Nanobody side chains against a Salinibacter antitoxin domain

The chemical problem is to cover a largely helical surface rich in leucine and alanine while also satisfying the charged side chains that interrupt it. Nonpolar groups need close-fitting neighbors, and charges need partners or water. The target is an antitoxin Xre-like helix-turn-helix domain-containing protein from Salinibacter sp., and the binder is a nanobody. Nothing here is measured: all structures and all effects on binding are a model's predictions.

Target sequence: MANWDDATANVKIRQGISVALVVRLQELLGLTGAQAARLIGRSRSTYSRHRNQDKELDVPEAERAVRYARLLALAAETL

Starting nanobody: QVQLVESGGGVVQAGGSLRLSCAASGSISSVAIMAWYRQAPGNVRRLVAAILSALGLINYEDSVRGRFTISRDNAENTVSLQMNSLKPEDTAIYYCNVLDLRSILDGSGDSWGQGTQVTVSS

Backbone model:
Amino acid sequence: MANWDDATANVKIRQGISVALVVRLQELLGLTGAQAARLIGRSRSTYSRHRNQDKELDVPEAERAVRYARLLALAAETL
Amino acid sequence: QVQLVESGGGVVQAGGSLRLSCAASGSISSVAIMAWYRQAPGNVRRLVAAILSALGLINYEDSVRGRFTISRDNAENTVSLQMNSLKPEDTAIYYCNVLDLRSILDGSGDSWGQGTQVTVSS
Repeated sequence: MANWDDATANVKIRQGISVALVVRLQELLGLTGAQAARLIGRSRSTYSRHRNQDKELDVPEAERAVRYARLLALAAETL
Repeated sequence: QVQLVESGGGVVQAGGSLRLSCAASGSISSVAIMAWYRQAPGNVRRLVAAILSALGLINYEDSVRGRFTISRDNAENTVSLQMNSLKPEDTAIYYCNVLDLRSILDGSGDSWGQGTQVTVSS
């Protein structure tokens, strides 16, 4: 079972999630910059500027990134 | 945290082949993305290839597509990179990486090997 319940995810989001997580997913999965930006709800230009600055995601962006990672993990577990 | 050890590096002439292997010290989750990165002197570490085998997802950096093949052997807890038609610009330290999607939030799911040198001579 995935190890992320809602309470655990909320703690991690409040602690801060770096944009570097999204950059790693973009690289590993072969996503375009536009796709990676859309994944977190950020404009392409803002994402491009922040990915080299190691900035943290805001709460809505982090929630989207966590949801994406959960869905990938769930899909990998069921197949 | 999984410990990773790369092997198979060496010196080879352009046009040659090498096969890199990455052995893990423990079980690697089905929800882990396994990858190879490389770092040439004076450059940043860059992705070469990645695989999430449970979903059949494989990604290659453009310059190696068609020449390199990443594969995962679950029984042996290894990931391999078959490198064919090697060019001098492939010269780099190659690093194995495992990113466990279940542990991505706490940072403990991101494991790196120590690297193995690949040198391609003209």

Numbering runs sequentially along each chain, not by an antibody scheme. At the start, binder I33, Y37, L47, A50 and L99 gather around target L28. Binder Y37, N97 and D110 make polar contacts with target R24, and binder R102 forms a salt bridge with target E77. Every swap is in the binder, and each mutant is built on and compared with the working design, the best so far.

If V31->F in CDR1 and N97->D in CDR3 are made, binding to the target is likely to be much poorer. V31 lies against target A73, A76 and E77, and N97 hydrogen-bonds to target R24. A phenyl ring may crowd that helix face, and aspartate adds a charge that is costly to bury. The mutant has no reliable pose in which to check either idea.

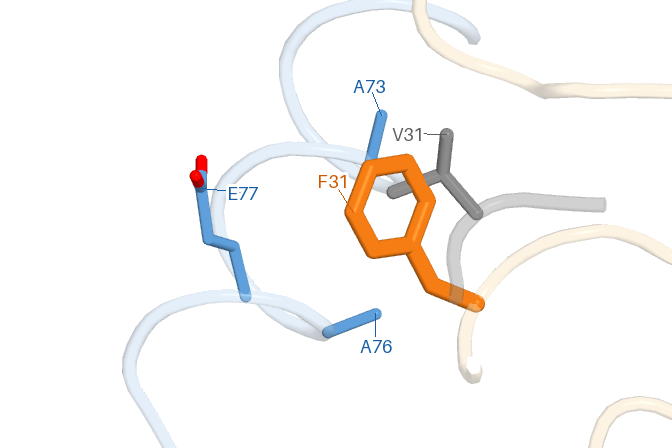
V31->F beside target A73, A76 and E77, with the old side chain gray, the new one orange and target residues blue. In every panel, a dashed line is a polar contact in that particular model; the discussion ignores those that don't recur across predictions.

The grip of the S30->N, V31->I, N97->D mutant is predicted to be far looser than before. S30, in CDR1, only grazes target A76, and isoleucine enlarges V31 by a single carbon, yet the model cannot place this binder with confidence. The shared N97->D is a suspect, but both mutants also add bulk at 31.

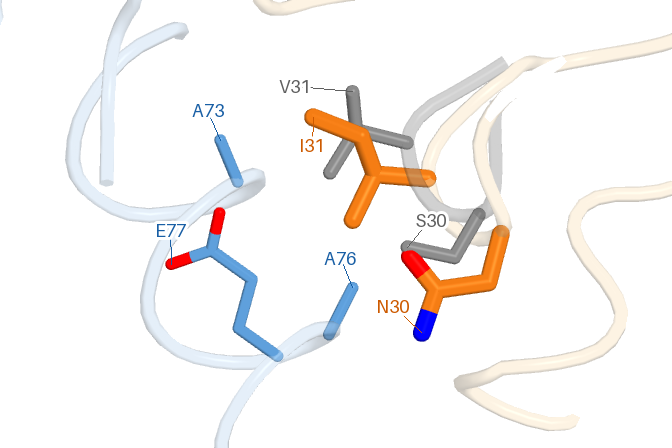
V31->I and S30->N with target A73, A76 and E77.

The computed effect of L101->M and R102->N in CDR3, judged against the working design, is a large reduction in binding. L101 rests on target L72 and A73, while R102 pairs with target E77 and hydrogen-bonds through its backbone to target N3 and W4. Short, neutral asparagine cannot replace the salt bridge, which may matter, but no dependable pose emerges.

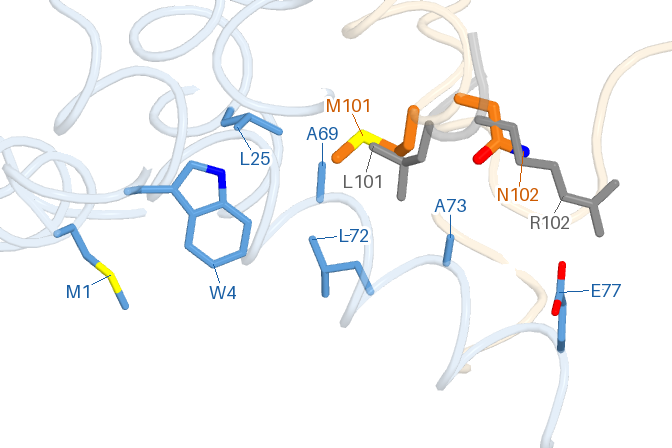
R102->N and L101->M among target W4, L72, A73 and E77.

Within the binder's CDR3, L99->F with D106->S increases predicted affinity for the target. L99 touches target L28; F99 keeps that contact and adds target R24, whose long side chain can lie against an aromatic ring. D106 only brushes target K12, and S106 has no lasting partner. Binder L105 gains target I17, while R102 loses its packing against target N3. Fuller coverage by the ring is a plausible cause, though the swaps are not separated. Both enter the working design.

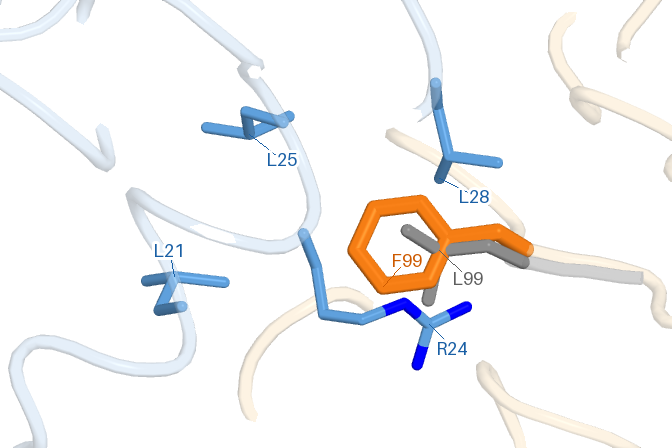
L99->F with target L21, R24, L25 and L28.

If V31->G, I104->V and L105->F are made, binding is likely to be better. In CDR3, L105 contacts target A9, K12, I17 and V66, whereas F105 settles among target I17, L21, A65, V66 and A69, a wholly nonpolar setting that suits a phenyl ring. The smaller residues give up contact: G31 only skims target A73, A76 and E77, and V104 only skims target L21. Binder F99 now reaches target L21, and Y37 adds packing with target E27. Trimming may let the rings seat better, but the credit belongs to the set. All three swaps are carried forward.

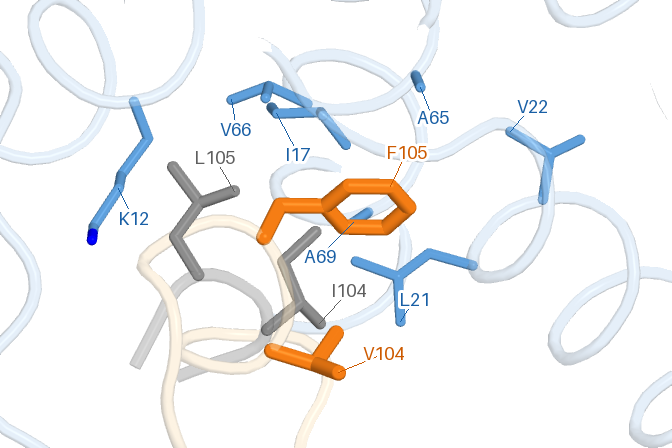
L105->F and I104->V with target I17, L21, A65, V66 and A69.

The S30->H, G31->R, L101->M mutant's modelled grip is much looser than before. H30 loses serine's faint contacts, but R31 lies along target A73 and A76 and forms a salt bridge with target E77. M101 keeps target A69 and L72 and adds L25. Binder F105 slips off target A65. These contacts hardly explain so large a drop, and they show that an added salt bridge does not guarantee a better design.

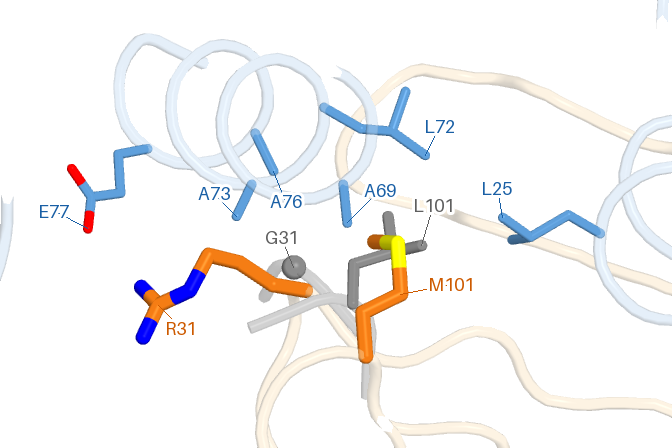
L101->M and G31->R with target L25, A69, L72, A73, A76 and E77.

The predicted effect of G31->I, F99->A and F105->Y is a steep reduction in binding. Alanine removes the ring that covers target L21, R24 and L28, tyrosine brings a hydroxyl to the nonpolar site of F105, and isoleucine restores bulk at 31. Any of these could hurt, and the mutant's placement is too uncertain to say which does.

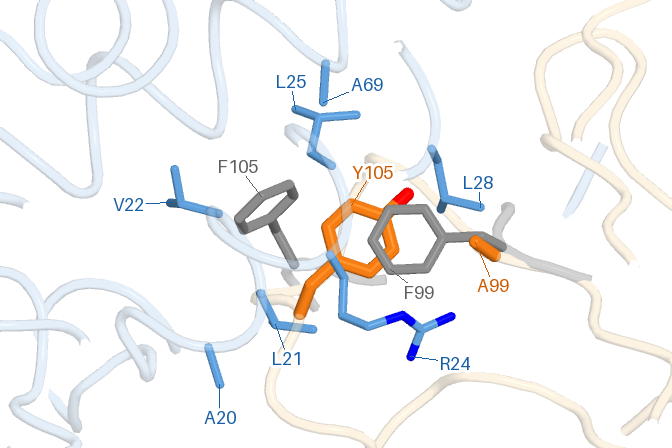
F105->Y and F99->A near target L21, R24, L28 and A69, with the mutant laid onto the earlier design's pose.

Together, N97->D, S103->G and F105->L in CDR3 decrease the binder's predicted affinity. Although aspartate could in principle pair with arginine, D97 loses the hydrogen bond to target R24 and finds no replacement. L105 shifts to target L21, R24 and L25, with a backbone hydrogen bond to R24. G103 grazes target A2 and W4, where serine had no partner. Binder Y37 loses its hydrogen bonds to target R24 and E27, so the polar network appears to suffer as the pose shifts.

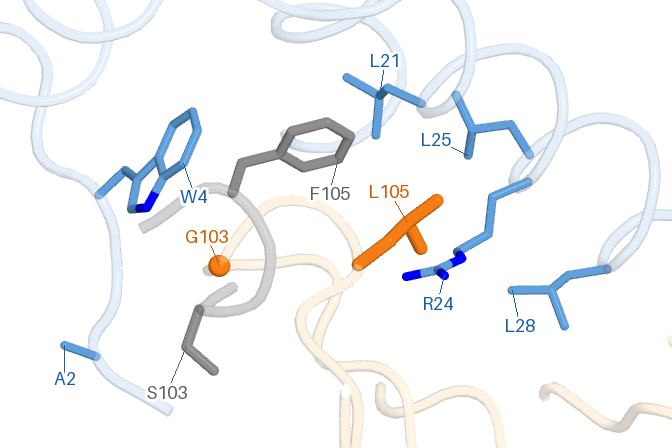
F105->L and S103->G with target W4, L21, R24 and L25, the old binder laid onto the new pose.

If I33->V and A35->Q in CDR1 are made along with R102->N, binding is likely to be far poorer. Q35 hydrogen-bonds to target R24, where alanine only brushed target L28. However, V33 keeps target L28 but loses L29, and N102 trades the salt bridge to target E77 for contact with target N3. Binder Y37 and L47 both come off target L28, although L52 gains it. The new hydrogen bond seems poor compensation for disturbed leucine packing and a lost charge pair.

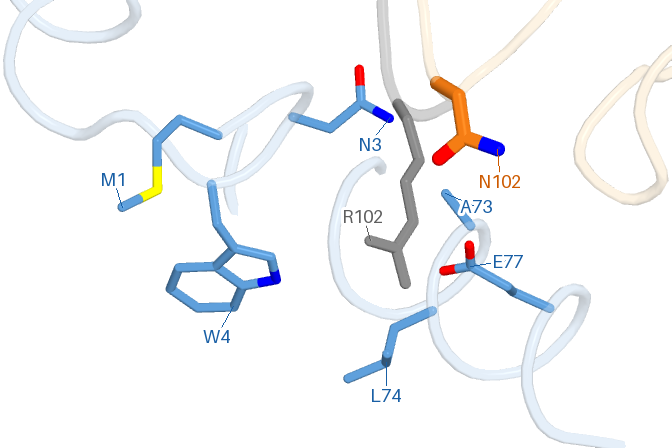
R102->N with target N3, W4 and E77.

The F99->V, D100->R, L101->T mutant's grip is expected to be much looser than before. These CDR3 swaps shrink the ring over target L21, R24 and L28, reverse a charge that has no steady target partner, and put a small polar residue by target A69 and L72. Lost nonpolar coverage is a reasonable guess, but there is no trustworthy pose to support it.

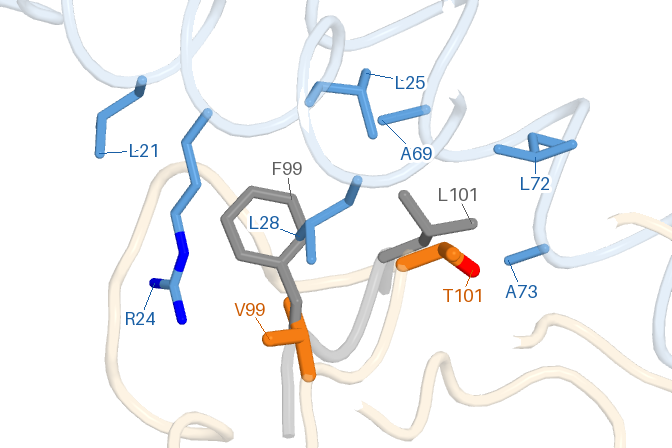
L101->T and F99->V with target L21, R24, L28, A69 and L72.

The modelled effect of L57->I in CDR2 and D110->H in CDR3 is a large reduction in binding. L57 makes only glancing contact with target L29, while D110 forms a salt bridge with target R24. Removing the negative charge looks the more disruptive swap, although the model settles on no clear arrangement for the pair.

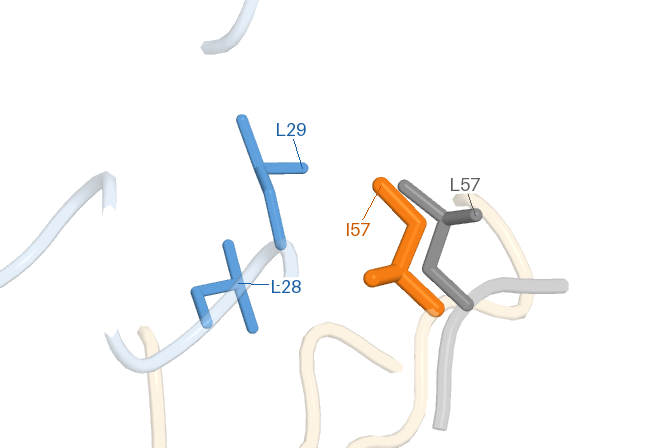
L57->I beside target L28 and L29.

The combination G31->K, L57->Q and F105->Y sharply decreases predicted affinity. K31 reaches target A2, N3 and A73 and pairs with target E77, while binder R102 loses its own bridge to E77. Q57 gives up the light touch on target L29. Y105 leaves the nonpolar site for target W4, T8, A9 and K12, and binder V104 moves in against target V66 and A69. The hydroxyl may resist burial, and the lysine appears merely to replace an existing charge pair.

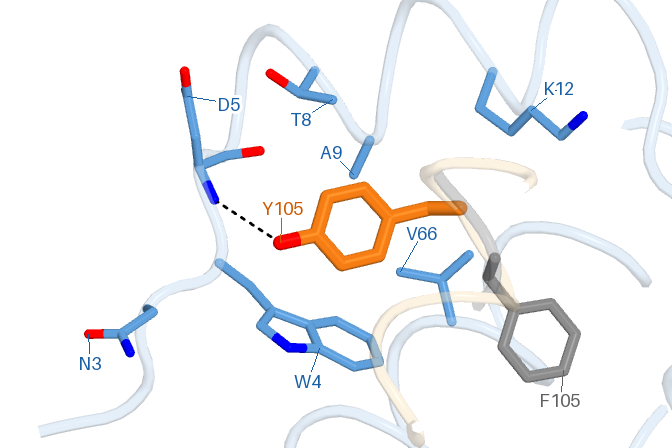
F105->Y with target W4, T8, A9, K12 and V66.

If S30->N and L101->I are made, binding is likely to be poorer. N30 still grazes target A76, though no longer E77, and I101 keeps leucine's partners, target A69 and L72. The larger changes lie nearby: binder F99 loses target L21, and F105 loses target I17 and V66 while gaining L25. Isoleucine branches closer to the backbone than leucine, which may nudge CDR3 and unseat both rings.

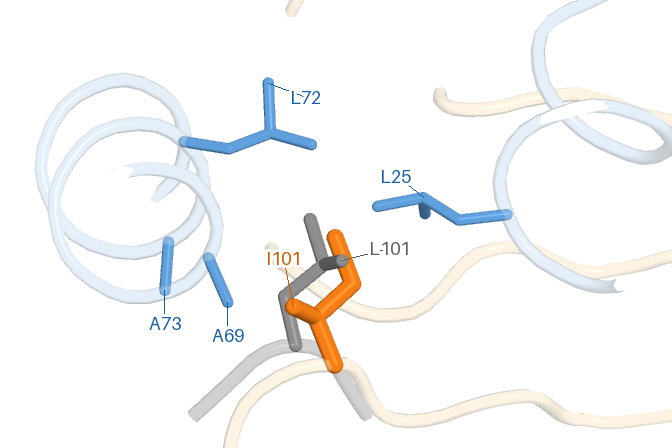
L101->I with target L25, A69, L72 and A73.

The I33->S, F99->M, S103->A mutant's computed grip is far looser than before. S33 retains target L28 but not L29, and M99 retains target R24 and L28 but not L21. A103 adds a contact with target A2. Binder Y37 and L47 again lose target L28, as they did in the mutant carrying V33, which suggests that a full-sized isoleucine at 33 helps hold this cluster together.

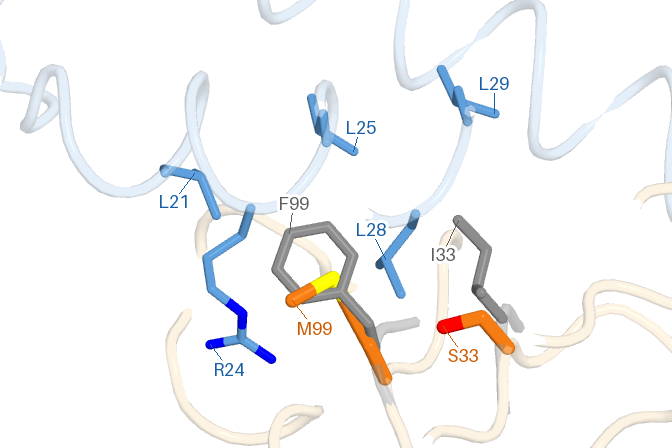
F99->M and I33->S with target L21, R24, L28 and L29.

The expected effect of L101->V, S103->H and D110->M is a large reduction in binding. V101 touches target A73 in place of A69 and L72, and H103 gains a hydrogen bond to target N3. M110 lies against target R24 but cannot pair with its charge. Binder N97 also loses its hydrogen bond to that arginine, and F99 loses target L21. As with H110, the result fits a need for an acid opposite target R24, without isolating it.

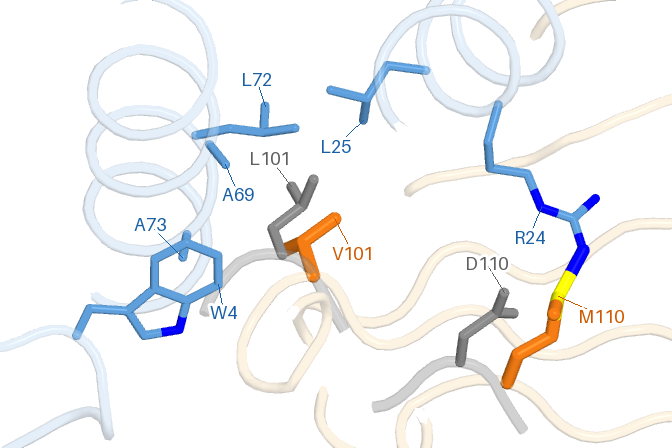
L101->V and D110->M with target R24, A69, L72 and A73.

Within the binder, L57->F, F99->L and G107->N greatly decrease predicted affinity. Back at leucine, position 99 holds target L28 alone and gives up L21 and R24. F57 loses the slight contact with target L29, and CDR3 position 107 has no steady partner before or after. Binder N59 also loses target L29, and F105 loses target A69. This agrees with the earlier gain on introducing F99, though the other swaps may contribute.

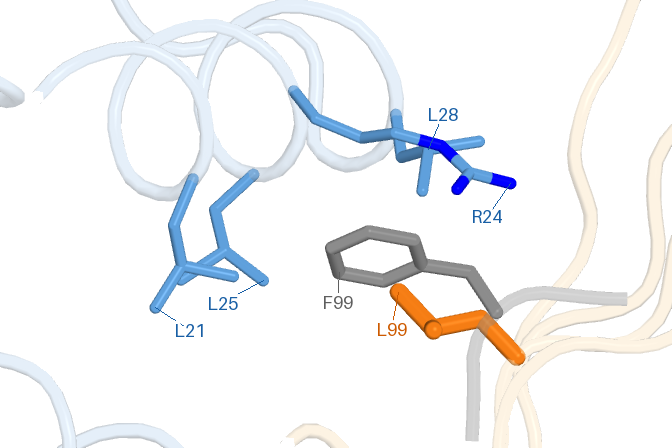
F99->L with target L21, R24, L25 and L28.

If F105->L and S108->G are made, binding is likely to be much poorer. L105 touches target W4 and L21, abandoning I17, A65, V66 and A69. Position 108, in CDR3, has no stable target contact as either residue. Loss of the ring is the most direct explanation, although glycine could also make the loop floppier.

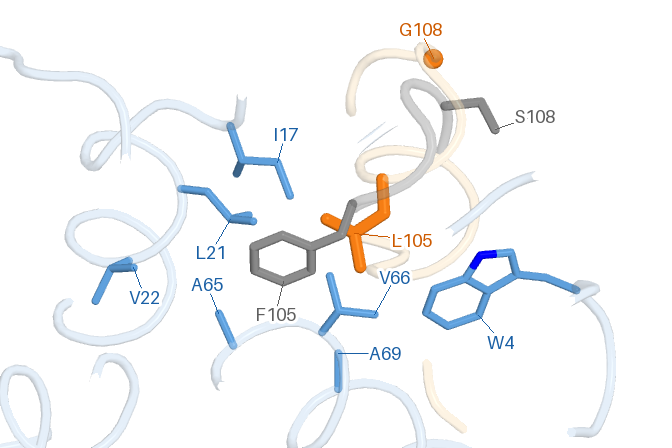
F105->L and S108->G with target W4, I17, L21, A65, V66 and A69.

The best design overall carries V31->G, L99->F, I104->V, L105->F and D106->S. It is predicted to bind far better than the starting nanobody, and its interface is modelled with confidence.

Final nanobody: QVQLVESGGGVVQAGGSLRLSCAASGSISSGAIMAWYRQAPGNVRRLVAAILSALGLINYEDSVRGRFTISRDNAENTVSLQMNSLKPEDTAIYYCNVFDLRSVFSGSGDSWGQGTQVTVSS

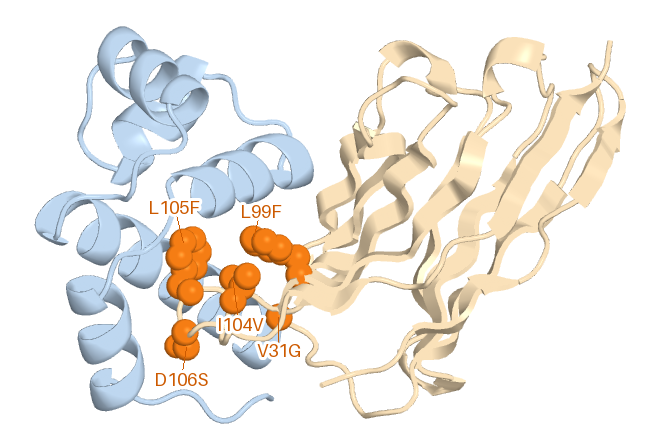
The whole final complex, with the target pale blue, the binder pale orange and side chains that differ from the start as orange spheres.

The predictions favor a binder that covers this target's nonpolar surface with two CDR3 phenylalanines: F99 across target L21, R24 and L28, and F105 among target I17, L21, A65, V66 and A69. They favor leucine at binder 101 against target A69 and L72, and isoleucine at 33, which joins Y37, L47 and A50 around target L28. Binder A54 and L55 cover target A76. Among the polar contacts, they favor keeping binder Y37, N97 and D110 on target R24, Y37 and N59 on target E27, and R102 on target E77, which also takes a hydrogen bond from binder S29.

They lean against smaller or non-aromatic residues at binder 99, leucine or tyrosine at 105, large side chains at 31, shrinking 33, replacing L101, aspartate at 97, and removing the charge at 102 or 110. Because every mutant combines swaps, these preferences are inferred from recurring patterns. In the predictions, extra polar contacts do not make up for disturbing the nonpolar fit or the existing charge pairs.